# A minibinder for a Lactobacillus mulieris winged helix-turn-helix regulator

A loop phenylalanine stands out at this site on the winged helix-turn-helix transcriptional regulator from Lactobacillus mulieris, because both helices of the starting 63-residue minibinder rest against it. All structures and binding outcomes here are computed, and none has been checked by experiment.

Target sequence: MLVTRIKYSYSNGKEEIVPTLIDLTAQLSELEAKVYSCIPKGKANAISQKELAIKVGINPRSVGSIIQKLRTKYFLAIGSSRDYPRSGYFRISSLEEFNQVKNMLINSRDELDRTISCLDKTEFGFN

Starting binder: SREIRRIKQDIVLKIWEIGFLIEELAEEAEKEEDPEERKRKESRIRRLARAAKSLIKILKALQ

Predicted starting complex, target first:
Amino acid sequence: MLVTRIKYSYSNGKEEIVPTLIDLTAQLSELEAKVYSCIPKGKANAISQKELAIKVGINPRSVGSIIQKLRTKYFLAIGSSRDYPRSGYFRISSLEEFNQVKNMLINSRDELDRTISCLDKTEFGFN
Amino acid sequence: SREIRRIKQDIVLKIWEIGFLIEELAEEAEKEEDPEERKRKESRIRRLARAAKSLIKILKALQ
């Protein structure tokens, strides 16, 4: 998680806030914060774009735009699920969950690349 | 172009990964009883934070 400060406590009772990875000069708008707060943690709890739009009180197209901004400007780790029983957005909450999401994306890109490569090698003719 | 779009996506994913690595190392450092190992973990956290900040700068330059 790149937006939050990591509180660190030393054994001598001192506390330190570990510097965040994100330049905190940019803050989420009220709407962006509301959208993010309504996205549940965990793939099993994924919320659809339509449900999220209803909860926040905006149109579904605006939800997509805001999610993209949260991901790429604020670096909030928001995954997408298409798996039954729940499809939609969820907050990635651990390194293990992140690796699962990353592996699915890589596999999808690899499959597309293989399909494109196969089409490029297609020949007209006889064997 | 498609190649630049992929580079941007890979940078974002790496920034997310670094964030999770830092969280994990911070938890480990908090539990670490050996002062020298604790310092090593804290040093790794600082290096990872610096790397992520550099990646953010590169991403902004690509936009």

Each variant is built on the reference, meaning the best design so far, and compared with it. Swaps are always in the binder.

## F20N

Binder F20, in helix 1, lies against the target's A77, I92, S93, S94, L95 and F98. In this model, F20N appears to leave the binder far worse at binding. No reliable pose emerges, probably because a small polar amide suits this largely hydrophobic patch poorly.

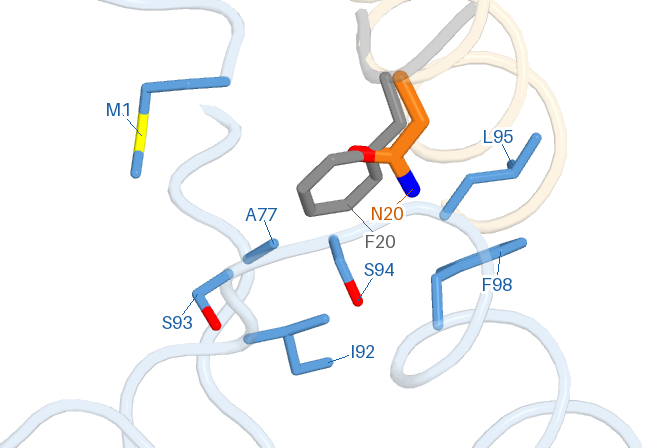
F20N laid onto the reference pose near target I92, L95 and F98, with the old side chain gray, the new one orange and target residues blue. The close-ups each come from a single predicted structure, whose polar contacts are dashed; a bond that most other predictions lack is treated as absent in the text.

## E30L and R38Q

E30 in helix 1 grazes the target's strand residue Y8, while R38 in helix 2 packs and hydrogen-bonds with it. Predicted binding comes out about level with the reference, which stays. L30 now packs on Y8 and Q38 on target Y10, so new packing may offset the lost hydrogen bond.

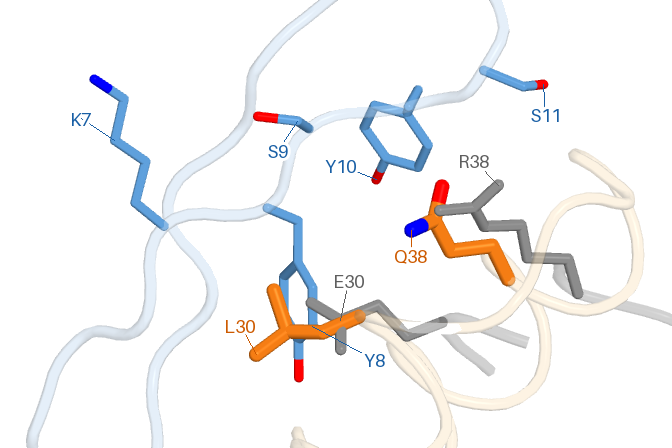
E30L and R38Q beside target Y8 and Y10.

## Q9V and I56V

Q9 in helix 1 brushes target R109, and I56 in helix 2 rests on target F75, the loop phenylalanine. Together the swaps reduce predicted affinity. V9 has no lasting contact, while V56 still reaches F75. Either shorter side chain could be responsible.

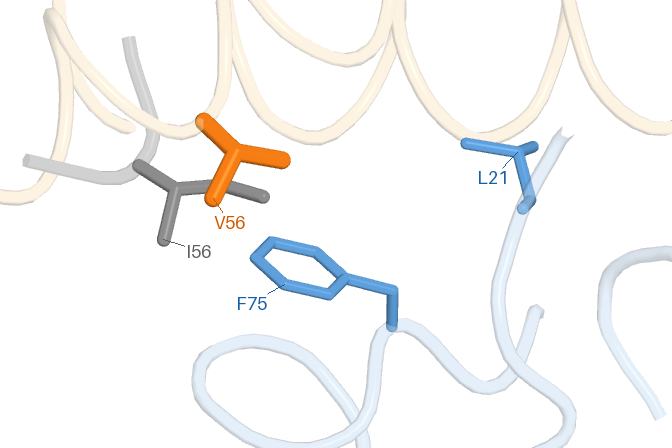
I56V near target L21 and F75.

## I18R and E23Q

Both positions are in helix 1, where I18 has no steady target contact and E23 lies against target M1. The pair presumably makes the binder inferior to the reference in modelled binding. R18 also stays clear of the target, and Q23 only skims target L21 and S93. Binder R2 loses its salt bridge to target D113, and binder K14 moves away from the like-charged target K102. The cost cannot be assigned to either swap.

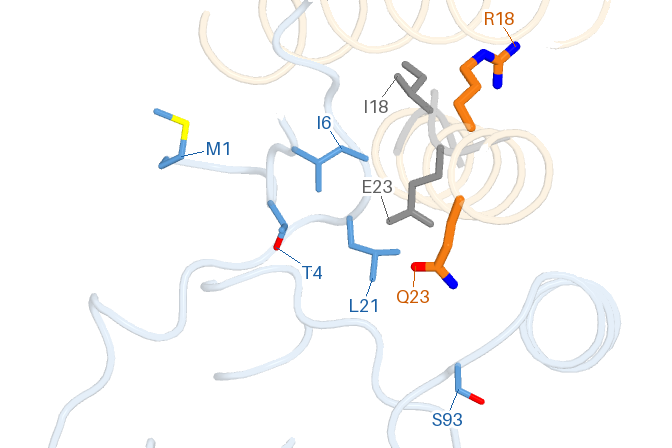
I18R and E23Q with target M1, L21 and S93.

## L13A and F20W

L13 in helix 1 packs against target F98 and L105, and F20 covers the patch around target L95. With both swaps present, the binder's hold is expected to loosen greatly. The model finds no dependable pose. Alanine may leave a gap and tryptophan may crowd its patch, but the effects are not separated.

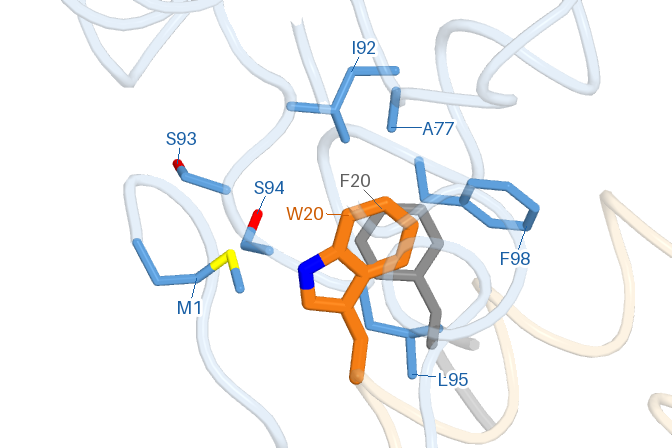
F20W among target A77, I92, L95 and F98.

## I18L

This swap changes only the branching of I18, which makes no regular contact with the target. The variant probably binds worse, by the prediction. L18 makes no such contact either, yet binder R2, L13 and W16 lose touch with target D113, L105 and I78, respectively. The effect looks indirect, and local contacts do not explain it.

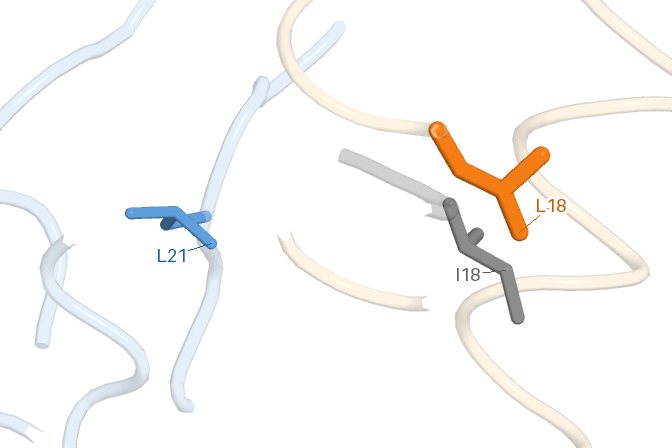
I18L near target L21.

## D10E and W16I

In helix 1, D10 forms a salt bridge with target R109. W16 hydrogen-bonds to the backbone of target R71 and nestles among R71, F75, L76, A77, I78, I92 and F98. In this model, the swaps appear to leave binding far weaker, with no credible pose. Isoleucine lacks the indole's breadth and hydrogen-bond donor, a plausible cause, although the longer E10 may contribute.

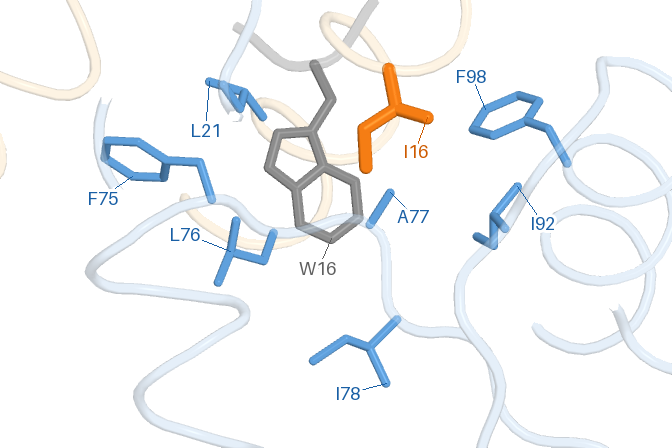
W16I among target F75, L76, I78, I92 and F98.

## E17F and G19N

In helix 1, E17 packs on target F98 and pairs with K102, while G19 lightly touches target M1, L2 and L21. The computed result is a large loss of binding relative to the reference. The binder has no settled placement. Phenylalanine cannot keep the salt bridge, and asparagine may not fit where glycine did.

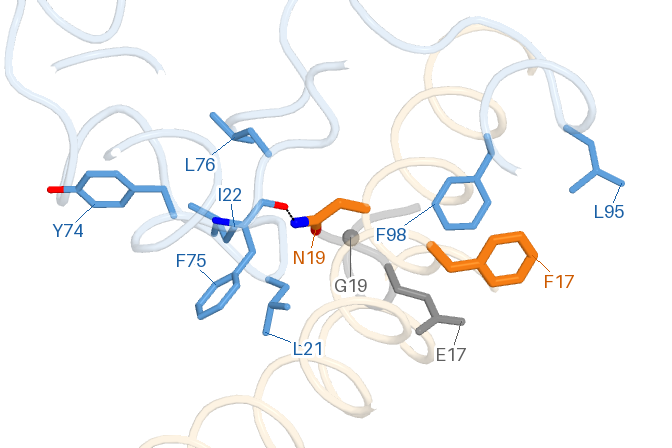
E17F and G19N near target L21, F75 and F98.

## E42K

E42 in helix 2 packs against target Y8 and hydrogen-bonds to it. The E42K swap enhances predicted affinity, and the variant becomes the reference. K42 keeps the packing without the hydrogen bond. A positive charge may suit the nearby target E16 better, though no salt bridge is seen at this stage.

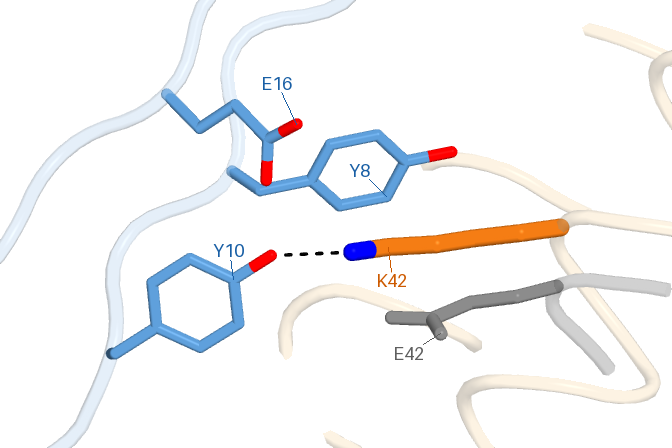
E42K beside target Y8, Y10 and E16.

## F20T

Threonine replaces the F20 ring that spans target A77, I92, S93, S94, L95 and F98. In modelled binding, this makes the binder inferior to the reference. Binder T20 reaches only S94 and L95, and the pose shifts. Binder E24 gains a hydrogen bond to the L95 backbone, but binder L13 and I45 leave target L105 and I6. The lost packing probably outweighs the new bond.

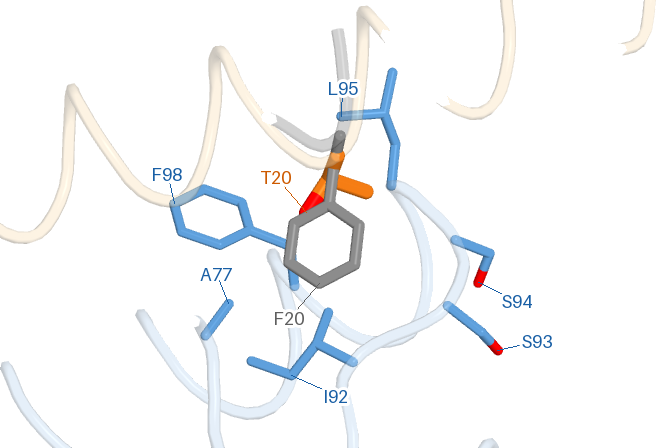
F20T near target I92, S94, L95 and F98.

## W16F

W16 fills the pocket lined by target F75, I78, I92 and F98 and bonds to the R71 backbone. With W16F present, the binder's hold is predicted to loosen sharply. No trustworthy pose remains. Aromatic character alone seems insufficient, so the pocket probably needs the indole's size, its NH group or both.

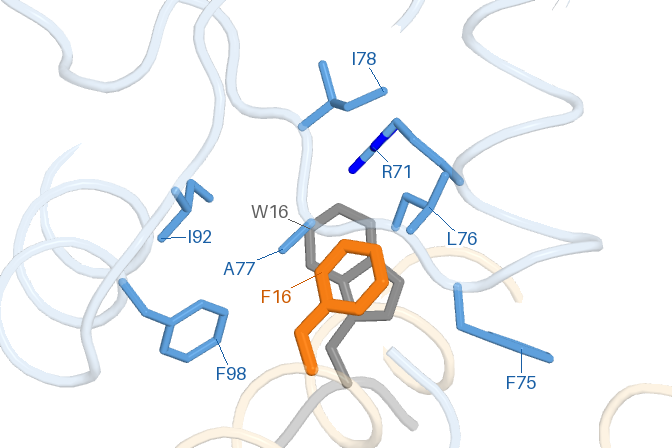
W16F among target R71, F75, I78, I92 and F98.

## F20T and K42W

F20 sits on the patch around target L95, and K42 lies along target Y8. This variant is predicted to bind far worse, and it cannot be placed with confidence. Since F20T alone keeps a pose, K42W likely adds the further damage, through its bulk or the lost charge.

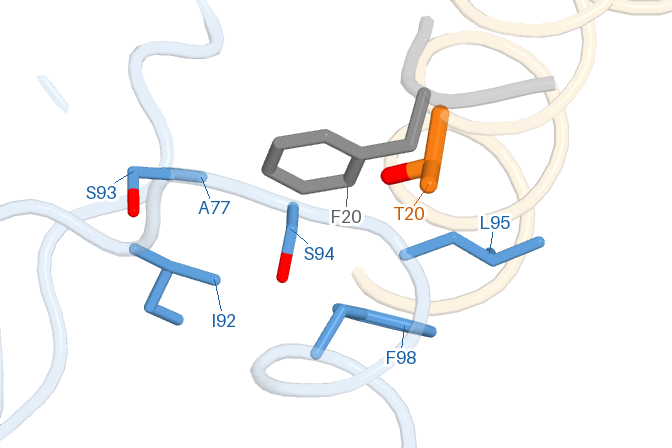
F20T laid onto the reference pose near target S94, L95 and F98.

## I15L

I15 in helix 1 packs against target F75. In this model, I15L appears to leave the binder far worse at binding. L15 still touches F75, but binder W16 loses its bond to the target R71 backbone, and binder L13 and I45 lose target L105 and I6. The altered branching may disturb how the neighboring tryptophan sits.

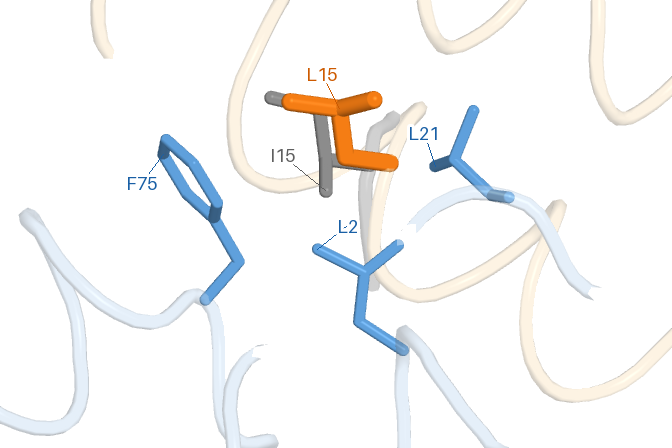
I15L beside target L2, L21 and F75.

## L13I and I45V

L13 contacts target F98 and L105, and I45 in helix 2 contacts target I6. The prediction for the pair is a loss of binding relative to the reference. I13 keeps only F98, and V45 just grazes target Y8 and T20. Binder R6 also loses its packing on target R109 and its salt bridge to D113. Shorter reach at either position could be the cause.

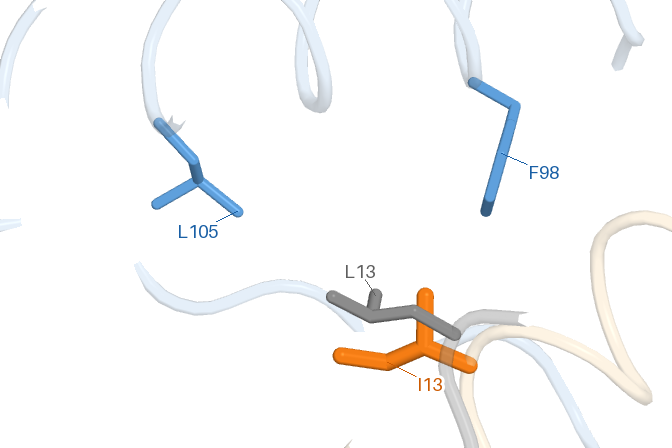
L13I beside target F98 and L105.

## I15L and G19N

I15 rests on target F75, while G19, a helical turn away, now brushes target V3. These swaps greatly reduce predicted affinity, and no convincing pose is found. I15L is already very costly alone, so the part played by G19N is uncertain.

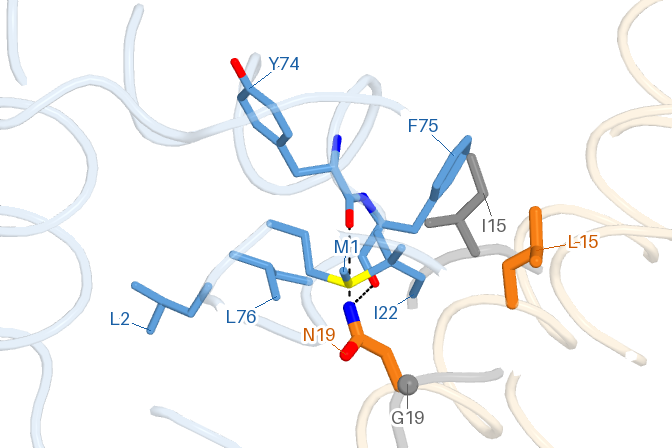
I15L and G19N near target M1, L2 and F75.

## F20T and L59Y

F20 covers the patch around target L95, and L59 in helix 2 packs on target F75. In modelled binding, the pair makes the binder superior to the reference, and both swaps are carried forward. Binder T20 contacts target S94 and L95, and Y59 stays on F75. Binder W16 and E24 gain hydrogen bonds to the backbones of target L76 and L95, respectively, while binder L13 leaves L105 and K14 moves away from K102.

F20T alone does worse on this same background, so L59Y makes the difference, perhaps through ring-to-ring packing with F75. Whether it would help without F20T is untested.

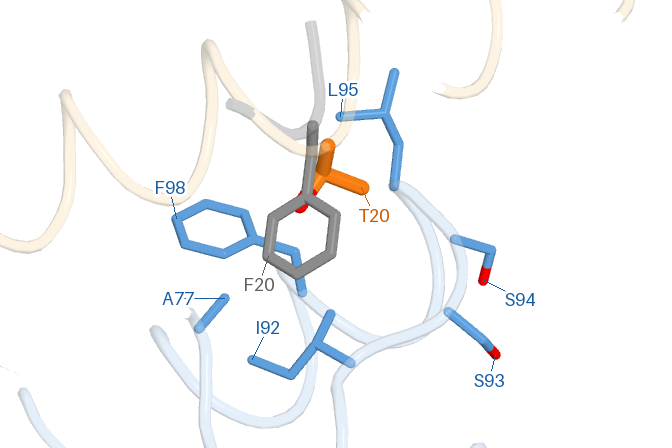
F20T near target A77, S94, L95 and F98.

## R2Y and K53E

R2, at the start of helix 1, forms a salt bridge with target D113, and K53 in helix 2 has no stable target contact. With both swaps present, the binder's hold is expected to tighten, and this variant becomes the reference. Y2 packs on target L112, D113 and I116 and hydrogen-bonds to D113. E53 meets target M1, and binder R6 gains a backbone hydrogen bond with target R109. Tyrosine plausibly suits this mixed polar and nonpolar surface, but the credit cannot be divided.

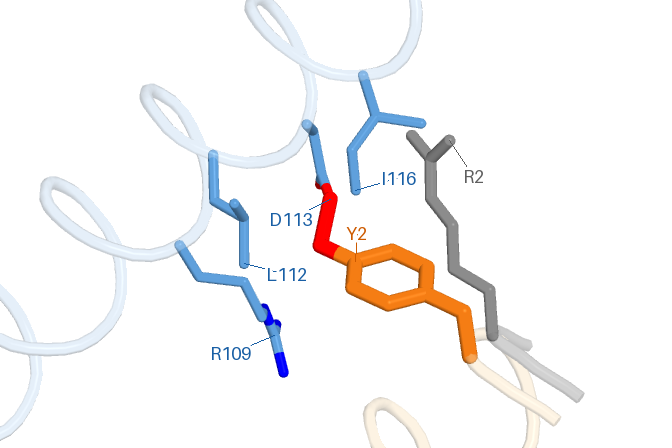
R2Y beside target R109, L112, D113 and I116.

## L13Q and W16V

L13 packs on target F98, and W16 occupies its pocket, now bonded to the target L76 backbone. The variant probably binds far worse, as modelled, and has no reliable pose. Valine would leave much of the pocket empty, consistent with W16F, although polar Q13 may also hurt.

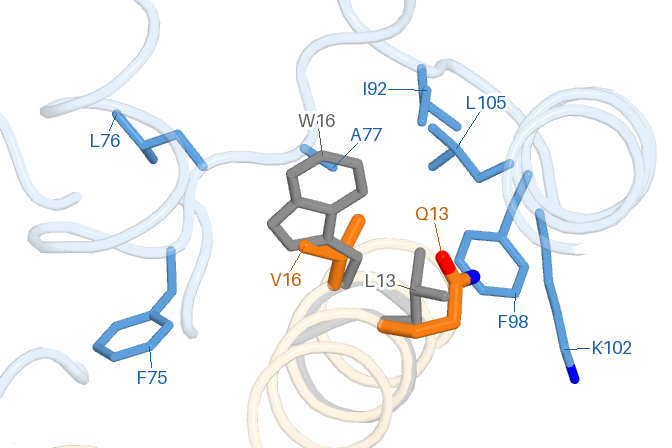
L13Q and W16V laid onto the reference pose near target F75, L76, F98 and L105.

## V12E

V12 in helix 1 lies against target F75. In this model, V12E appears to leave the binder far worse at binding. E12 only skims target T72 and F75, the pose shifts, and binder W16 loses its bond to the L76 backbone. A carboxylate is probably a poor partner for this hydrophobic ring.

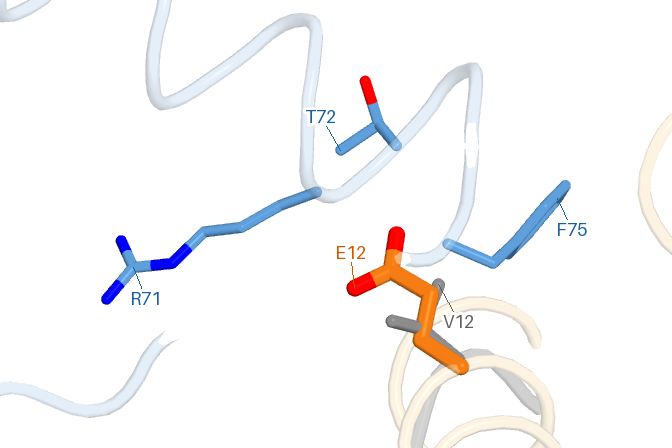
V12E near target R71, T72 and F75.

## The final design

The best design carries R2Y, F20T, E42K, K53E and L59Y. It is predicted to bind far better than the starting binder, with a confidently modelled interface.

Final binder: SYEIRRIKQDIVLKIWEIGTLIEELAEEAEKEEDPEERKRKKSRIRRLARAAESLIKIYKALQ

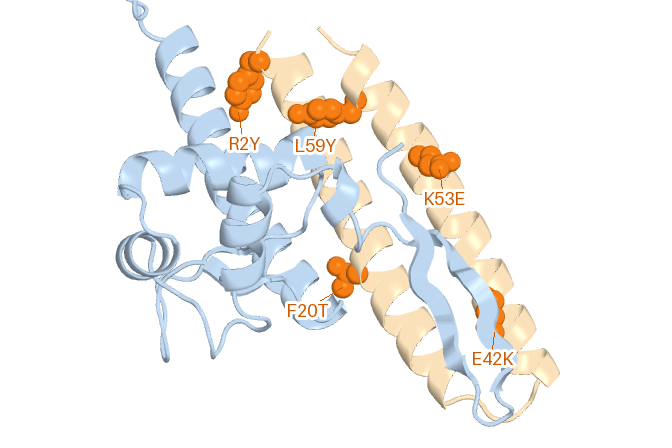
The final complex, with the target pale blue, the binder pale orange and side chains that differ from the start as orange spheres.

## What the target wants

The predictions favor tryptophan at binder position 16, filling the pocket between target F75 and F98 and bonding to the backbone. Around F75 they favor hydrophobic side chains: binder V12, I15, I56 and Y59. Binder L13 and E17 cover target F98. Position 20 takes phenylalanine, or threonine when Y59 accompanies it, with binder E24 then bonding to the target L95 backbone.

At the edges, the favored design sets Y2, R6, Q9 and D10 against the target helix that runs through R109 and I116, with Y2 supported only jointly with E53. On the strand side it places lysine at 42, which in the final model packs on target Y8 and V18, hydrogen-bonds to Y10 and forms a salt bridge with E16.

The predictions argue against a smaller residue at binder position 16, a negative charge at 12, asparagine at 20 and even a conservative leucine at 15 or 18. Asparagine at 19 and tryptophan at 20 or 42 also look unfavorable, though each appears only alongside another swap.